The target is the twitching motility protein PilT from Brevundimonas, and the sequence used here may cover only one domain. The site is a patch of helices and loops where hydrophobic side chains and exposed backbone lie among charged residues, most of them acidic.

Target sequence: MRLLLDTHVFIWAMGQVERLPDYVSDAIGDPDNEVWLSAASIYEIEYKRERDPLLRRLPGDLIPAADALPAEWLPINPRHALTAARLDRVHKDPWDRLIAAQAMVEGLIVVSVDPAMKAFGMETLW

The starting design is a helical minibinder of 63 residues: QEWRYPIFELKKLVNKLFDEMKNQAKAELGESIEAKEVIEYLEKMQDKALELVAELAEKLKNQ

The predicted pose of the binder on its target:
Amino acid sequence: MRLLLDTHVFIWAMGQVERLPDYVSDAIGDPDNEVWLSAASIYEIEYKRERDPLLRRLPGDLIPAADALPAEWLPINPRHALTAARLDRVHKDPWDRLIAAQAMVEGLIVVSVDPAMKAFGMETLW
Amino acid sequence: QEWRYPIFELKKLVNKLFDEMKNQAKAELGESIEAKEVIEYLEKMQDKALELVAELAEKLKNQ
Repeated sequence: MRLLLDTHVFIWAMGQVERLPDYVSDAIGDPDNEVWLSAASIYEIEYKRERDPLLRRLPGDLIPAADALPAEWLPINPRHALTAARLDRVHKDPWDRLIAAQAMVEGLIVVSVDPAMKAFGMETLW
Repeated sequence: QEWRYPIFELKKLVNKLFDEMKNQAKAELGESIEAKEVIEYLEKMQDKALELVAELAEKLKNQ
């Protein structure tokens, strides 16, 4: 599978992996899968960190902390941004829109419990 | 990088074992102050175990 983690799954994989269903954590740990981390998730975490006690417990530098995950960074490019801006406006979260757009453009399965991801018509794992 | 896979599995094992220990403490002691103290101690020990996993990961990364 070619997987893109949403921000919640990324957070749990870094420090609270027991909160993931076993089939999700097994898929992240499977060497036959491609696992991607969105650069949008870094922005979302850092933007929200001072107001969210759960995010304050995360490492101060997320980039080295994520290096131990069996995953690679997916940068945001202009096609991702354009696609995200043109998504249906019923889903207002800009970081989820970027993650959804990246999955559409790159042909990735989104790992997310959020029903908004299914509502975009994307393939999801959860 | 193949070292990340066994590190991720070790992290899953550490978290599973401490979760089981915290659940057992709740089962034996209920929602008492004593249960909260045991759970806080277990969380500190879990943090230390995850720090050791991170140190191992750093050593493997630099090979």

All structures and effects on binding described here are computed, so treat them as plausible estimates rather than measurements.

At the start, the binder's first helix supplies most of the interface, with F8 against a hydrophobic patch that includes the target's V17, I28 and L69. The binder's R4, K12 and K61 form salt bridges with the target's E72, D26 and D67, respectively. Each mutant is built on and compared with the template, the best design so far.

## Position 7: threonine

Changing I to T at position 7 is predicted to impair binding. I7, in the first helix, only grazes the target's A68, and the mutant cannot be placed reliably on the target. Threonine's polarity may suit this spot poorly, though so light a contact explains little.

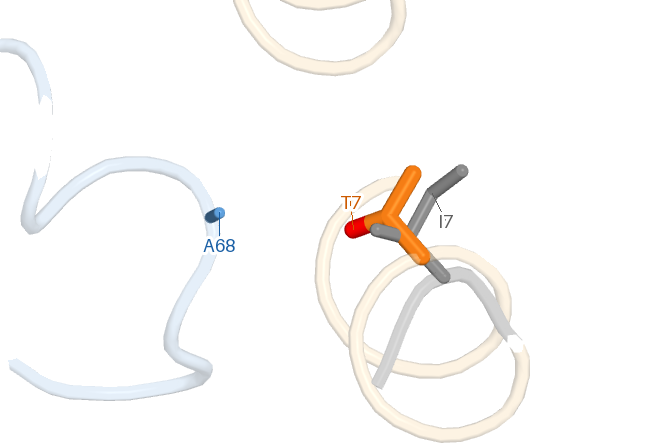
I to T at position 7, with the old side chain in gray, the new one in orange and the target's A68 in blue. Throughout, dashed lines are the polar contacts of just the one model drawn; the description keeps to bonds found in a majority of the models.

## Position 61: alanine

The substitution of K to A at position 61 is predicted to be tolerated, without gain, so the template keeps K61. Alanine gives up the salt bridge from the second helix to the target's D67. That pairing seems to add little, as is common for salt bridges exposed to water.

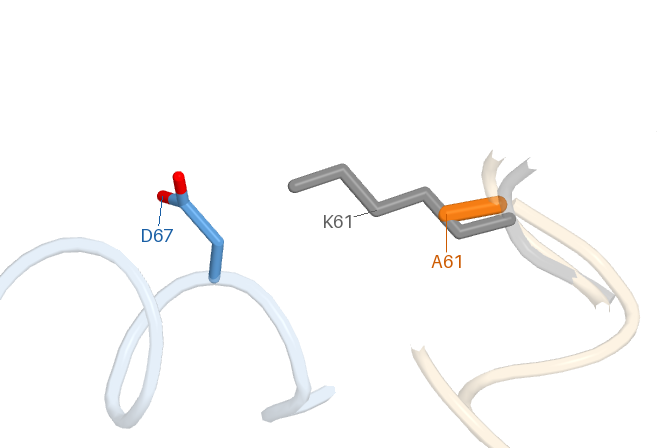
K to A at position 61, beside the target's D67.

## Position 8: tyrosine

With F to Y at position 8, the mutant scores level with the template and is set aside. Tyrosine keeps the ring's contacts with the target's V17, I28, G29, L69 and P70, and adds packing and a backbone hydrogen bond at S25. The bond may only repay the cost of taking the hydroxyl out of water.

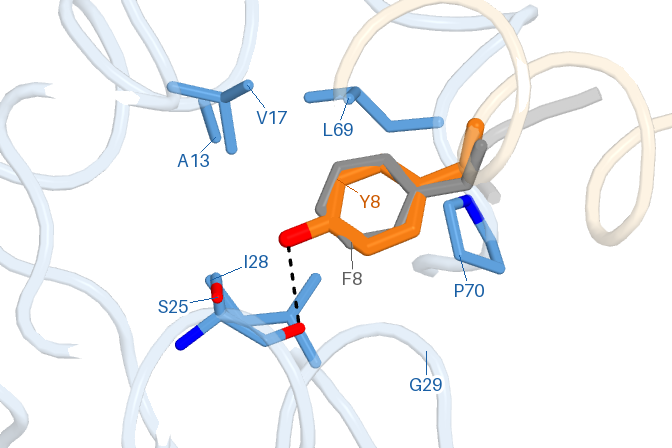
F to Y at position 8, among the target's V17, S25, I28, G29, L69 and P70.

## Positions 5 and 12: phenylalanine and arginine

Combining Y to F at position 5 with K to R at position 12 makes no clear difference in the prediction, and neither is kept. F5 still lies against the target's G29, P31 and P70 but leaves D30. R12 preserves the salt bridge to the target's D26 and also reaches S25. Both substitutions conserve the basic chemistry, which may explain the tie.

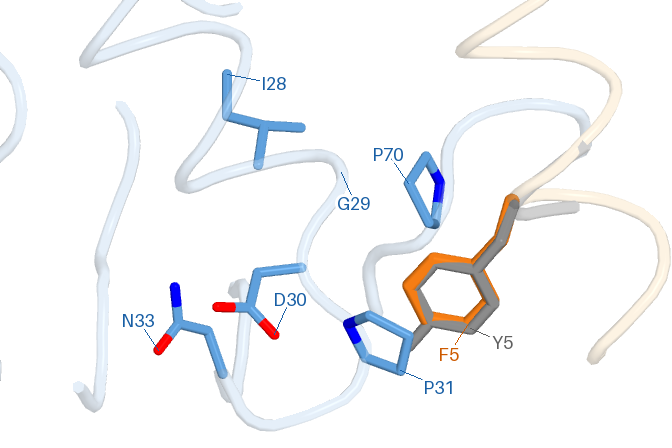
Y to F at position 5, near the target's G29, D30, P31 and P70.

## Positions 5 and 12: leucines

A mutant with Y to L at position 5 and K to L at position 12 comes out behind in the prediction. Its position on the target is uncertain. It lacks both the ring that lies on the target's P31 and P70 and the charge that pairs with D26, and either loss could be responsible.

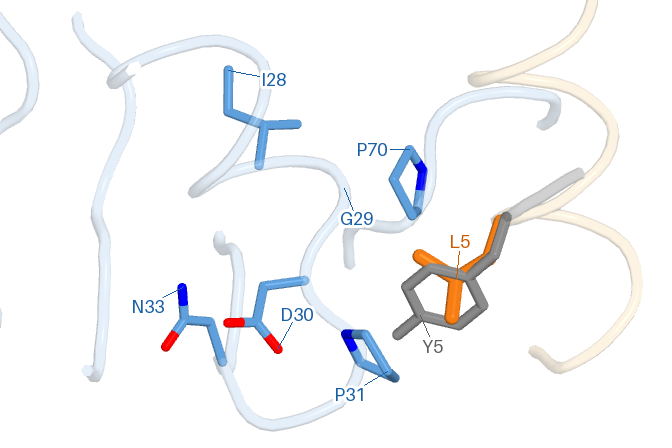
Y to L at position 5, with the target's G29, D30, P31 and P70.

## Position 8: tryptophan

Changing F to W at position 8 is predicted to improve binding, and this mutant becomes the template. The larger ring retains phenylalanine's contacts, extends to the target's A13, L20 and S25, and donates a hydrogen bond to the S25 backbone. Tyrosine bonds there too without benefit, so the broader hydrophobic coverage is the likelier source of the gain.

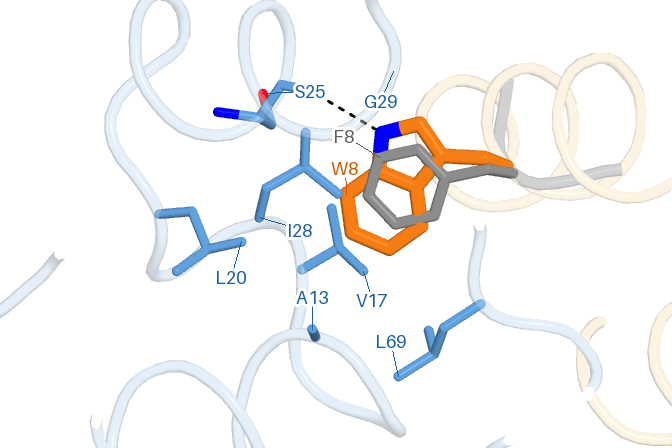
F to W at position 8, among the target's A13, V17, L20, S25, I28 and L69.

## Position 3: tyrosine

W to Y at position 3 is neutral in the prediction, so W3 stays. Tryptophan rests on the target's A68, whereas tyrosine only brushes D67. This bit of packing appears dispensable.

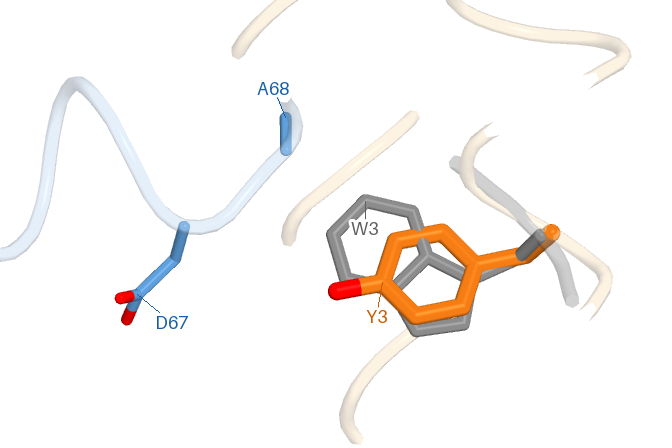
W to Y at position 3, beside the target's D67 and A68.

## Position 15: glutamine

With N to Q at position 15, the mutant scores far above the template and replaces it. In the outgoing template, N15 hardly reaches the target's V17 and E18. Glutamine, longer by a methylene group, lies against the target's G15 and V17 and forms hydrogen bonds to the backbone of A13, G15, Q16 and V17. The extra reach probably lets its amide, both a donor and an acceptor, satisfy backbone groups exposed where a target helix ends.

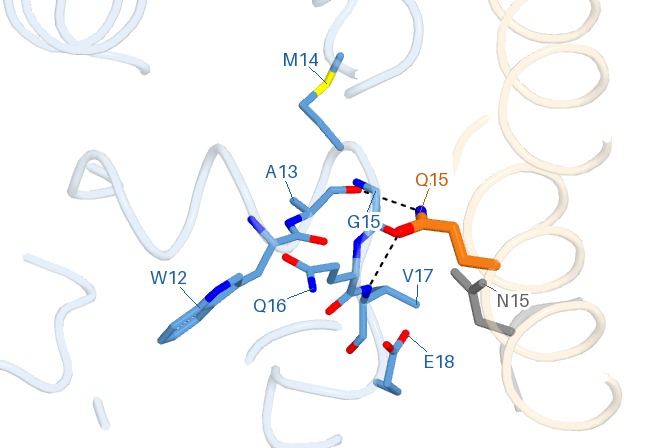
N to Q at position 15, along the target's stretch from W12 to E18.

## Position 43: glutamine

The substitution of E to Q at position 43 is predicted to be very damaging. E43, in the second helix, forms a salt bridge with the target's R57, while glutamine finds no lasting partner. The side chains are nearly the same shape, which suggests that the negative charge is what matters.

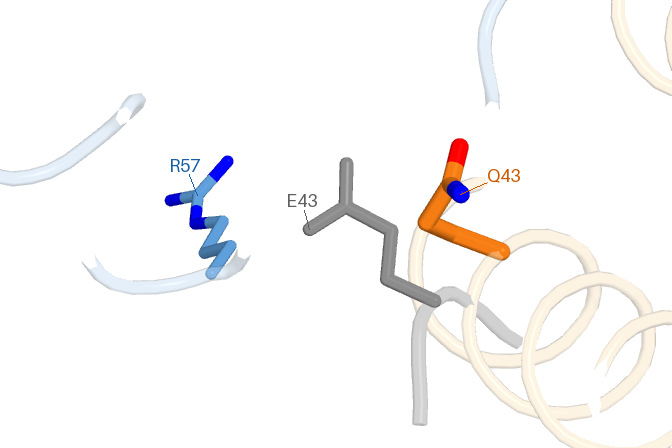
E to Q at position 43, with the target's R57.

## Positions 4 and 15: leucine and arginine

Together, R to L at position 4 and Q to R at position 15 put the mutant far behind in the prediction. No dependable arrangement of the complex emerges. Leucine cannot reproduce R4's salt bridge to the target's E72 or its hydrogen bonds to the L69 and A71 backbone. Arginine, in turn, may fit poorly where Q15 meets the target's loop, but the effects cannot be separated.

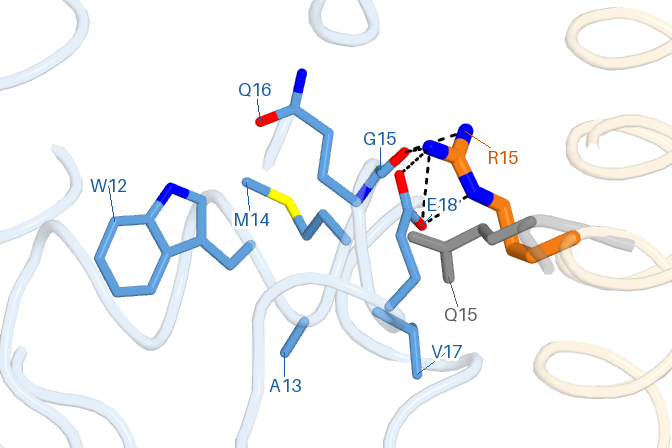
Q to R at position 15, with the target's residues W12 to E18.

## Position 58: glutamine

The mutant with E to Q at position 58 scores below the template. E58 has no persistent contact, and glutamine gains a hydrogen bond to the backbone of the target's P64. Elsewhere, the binder's K11 and K16 lose their packing against the target's A68 and V17, respectively. These mixed changes do not clearly explain the result.

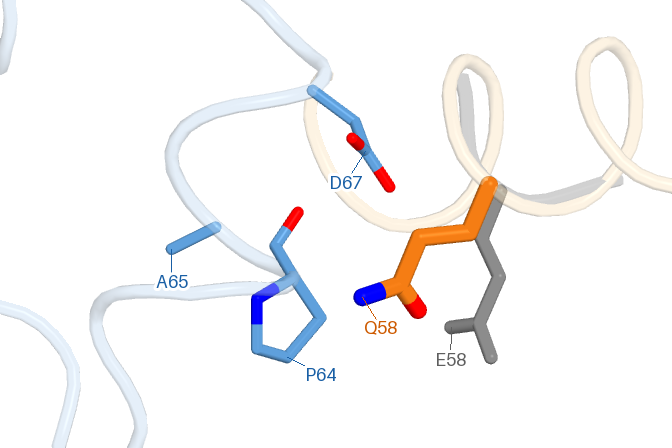
E to Q at position 58, near the target's P64, A65 and D67.

## Position 19: alanine

Changing D to A at position 19 is predicted to be tolerated, and the template is unchanged. Alanine still touches the target's E18 and removes a negative charge close to it. Any relief may be offset as the binder's K11 loses its contacts with the target's M14 and A68.

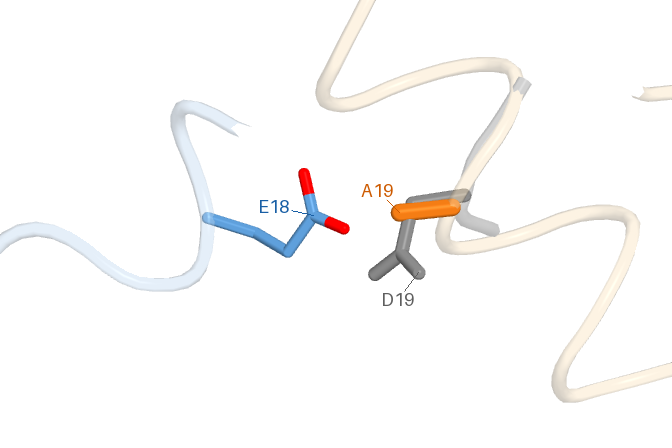
D to A at position 19, beside the target's E18.

## Position 8: histidine

W to H at position 8 is predicted to impair binding severely. W8 spans the target's A13, V17, S25, I28, L69 and P70, whereas the mutant has no trustworthy placement. Histidine can donate a hydrogen bond, but its ring is probably too small and polar for this patch.

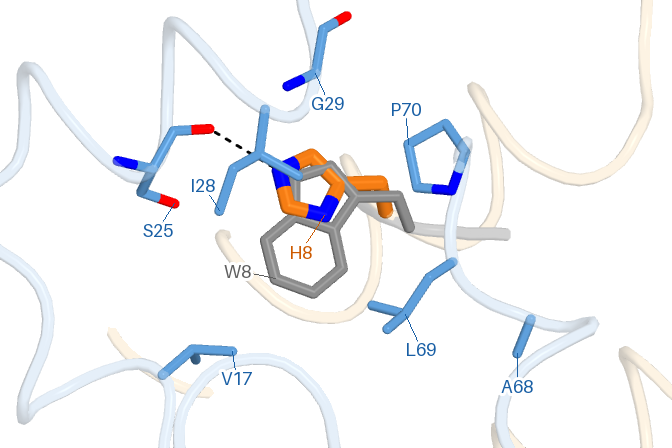
W to H at position 8, with the target's V17, S25, I28, L69 and P70.

## Position 8: leucine

With W to L at position 8, the mutant scores far below the template. Again, the way it would sit on the target is unresolved. Leucine is hydrophobic but lacks tryptophan's broad, flat face and its hydrogen bond to the target's S25, so hydrophobicity alone appears insufficient.

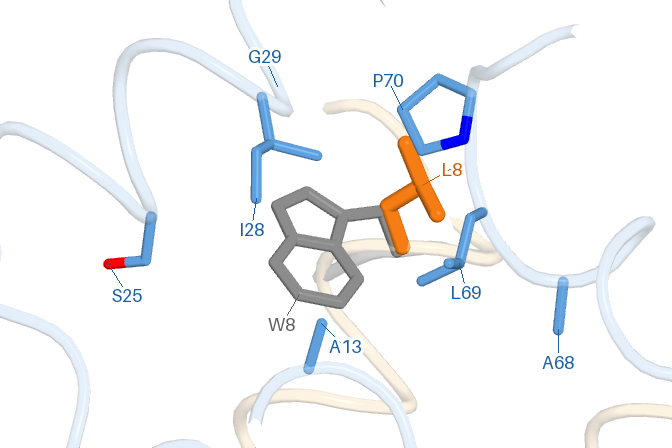
W to L at position 8, overlaid on the template's pose among the target's A13, S25, I28, L69 and P70.

## Position 46: serine

The substitution of Q to S at position 46 comes out behind in the prediction. Q46 reaches from the second helix to form a hydrogen bond with the backbone of the target's G15, in the loop that the binder's Q15 also engages. Serine makes no stable contact, presumably because it is too short.

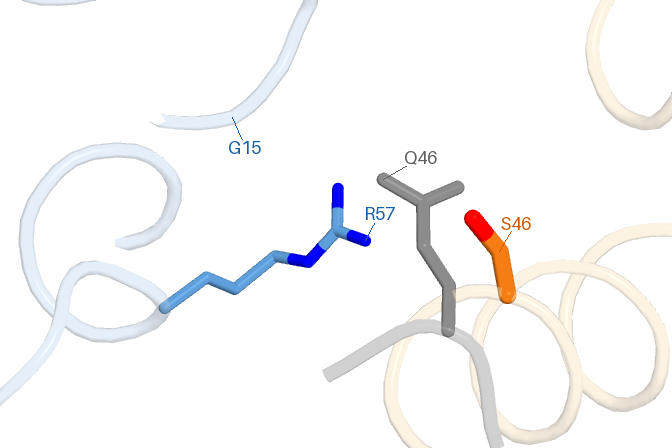
Q to S at position 46, near the target's G15 and R57.

## Position 7: valine

Changing I to V at position 7 is predicted to be advantageous, and V7 joins the template. Both side chains rest on the target's A68, so the contacts do not explain the gain. Threonine, similar in shape to valine, scores below isoleucine on the starting design, hinting that a compact residue here should also be nonpolar.

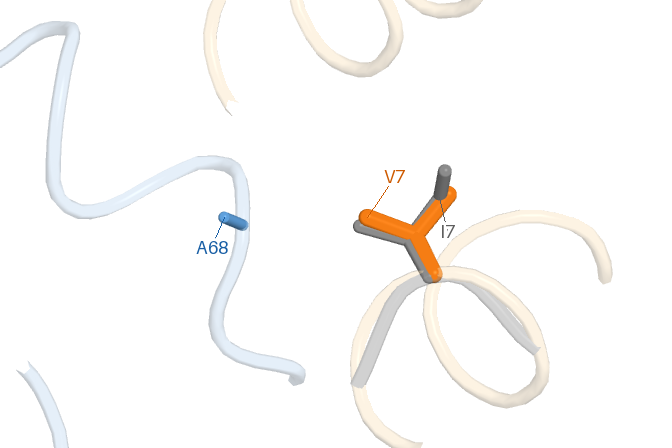
I to V at position 7, beside the target's A68.

## Position 4: lysine

With R to K at position 4, the mutant falls far behind in the prediction. Lysine keeps the contact with the target's P70 and the hydrogen bond to the A71 backbone, but loses the bond to L69 and the salt bridge to E72. Arginine's branched guanidinium group can engage these partners at once, which a lone amine apparently cannot, despite its equal charge.

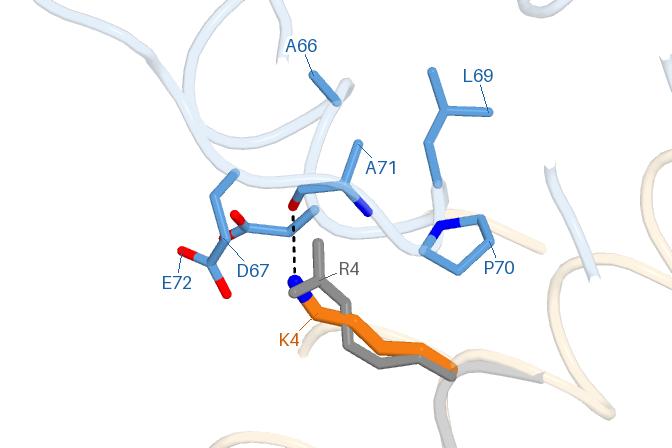
R to K at position 4, near the target's L69, P70, A71 and E72.

## Positions 54 and 58: leucine and glutamine

Pairing A to L at position 54 with E to Q at position 58 comes out ahead in the prediction, and both enter the template. Neither old residue holds a contact, while L54 now meets the target's A65 and Q58 lies against D67. The added hydrophobic packing is a plausible cause, since Q58 alone scores below an earlier template. However, L54 is not tested alone, so the gain belongs to the pair.

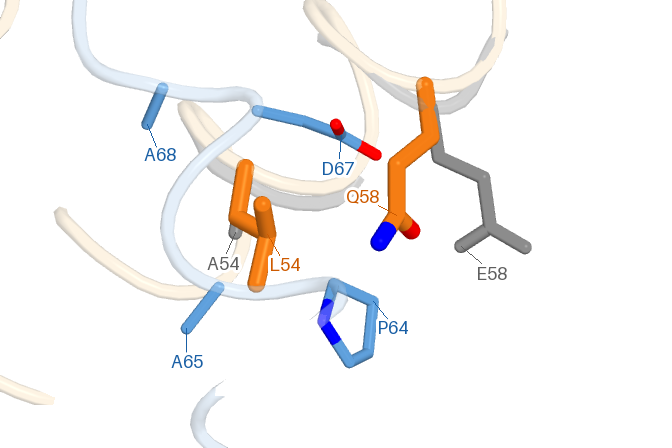
A to L at position 54 and E to Q at position 58, near the target's P64, A65, D67 and A68.

## Positions 7 and 12: tyrosine and arginine

V to Y at position 7, together with K to R at position 12, is predicted to be highly damaging. Y7 still touches the target's A68 and R12 still pairs with D26, but the binder's Q15 loses its hydrogen bonds to the target's A13 and Q16. Since R12 is tolerated in an earlier pair, the bulky tyrosine may be shifting the helix, though this mutant does not isolate it.

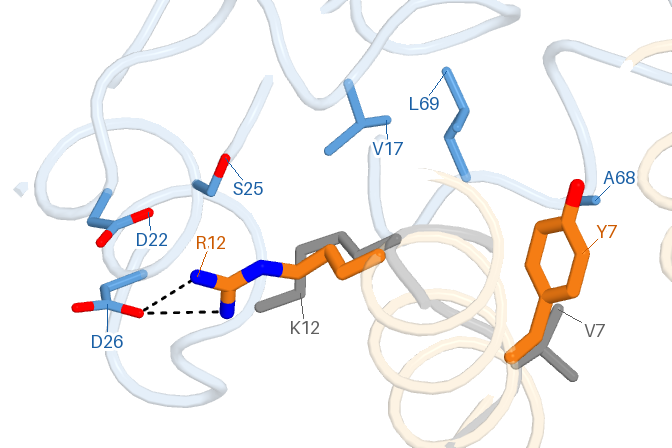
V to Y at position 7 and K to R at position 12, with the target's V17, S25, D26, A68 and L69.

## What the predictions favor

The best design overall has this sequence: QEWRYPVWELKKLVQKLFDEMKNQAKAELGESIEAKEVIEYLEKMQDKALELVLELAQKLKNQ

It carries V7, W8, Q15, L54 and Q58, scores far above the starting design and has a confidently predicted interface.

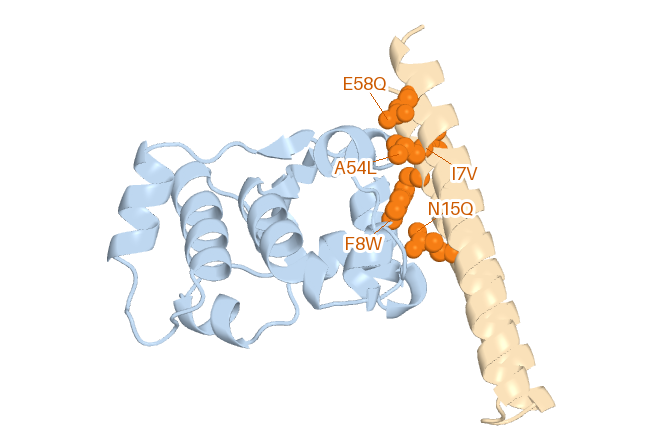
The final complex, with the target in pale blue, the binder in pale orange and the side chains that differ from the start as orange spheres.

The predictions favor a binder anchored by positions 4, 8 and 15 of its first helix. Position 8 does best with tryptophan, whose large ring covers the hydrophobic patch around the target's V17, I28 and L69. Position 15 favors glutamine, an amide long enough to reach the target's backbone from A13 to V17. Position 4 favors arginine, which links the target's E72 with the backbone of L69 and A71.

In support, the predictions prefer a compact nonpolar residue at position 7, a negative charge at 43 facing the target's R57, and a long polar side chain at 46. L54 and Q58 are favored as a pair. Keeping an aromatic residue at 5 and a positive one at 12 looks prudent, while positions 3, 19 and 61 accept the substitutions tried.

The changes to avoid, by these predictions, are a smaller side chain at 8 or 46, lysine at 4, loss of the charge at 43, leucines at both 5 and 12, and probably a polar or bulky residue at 7.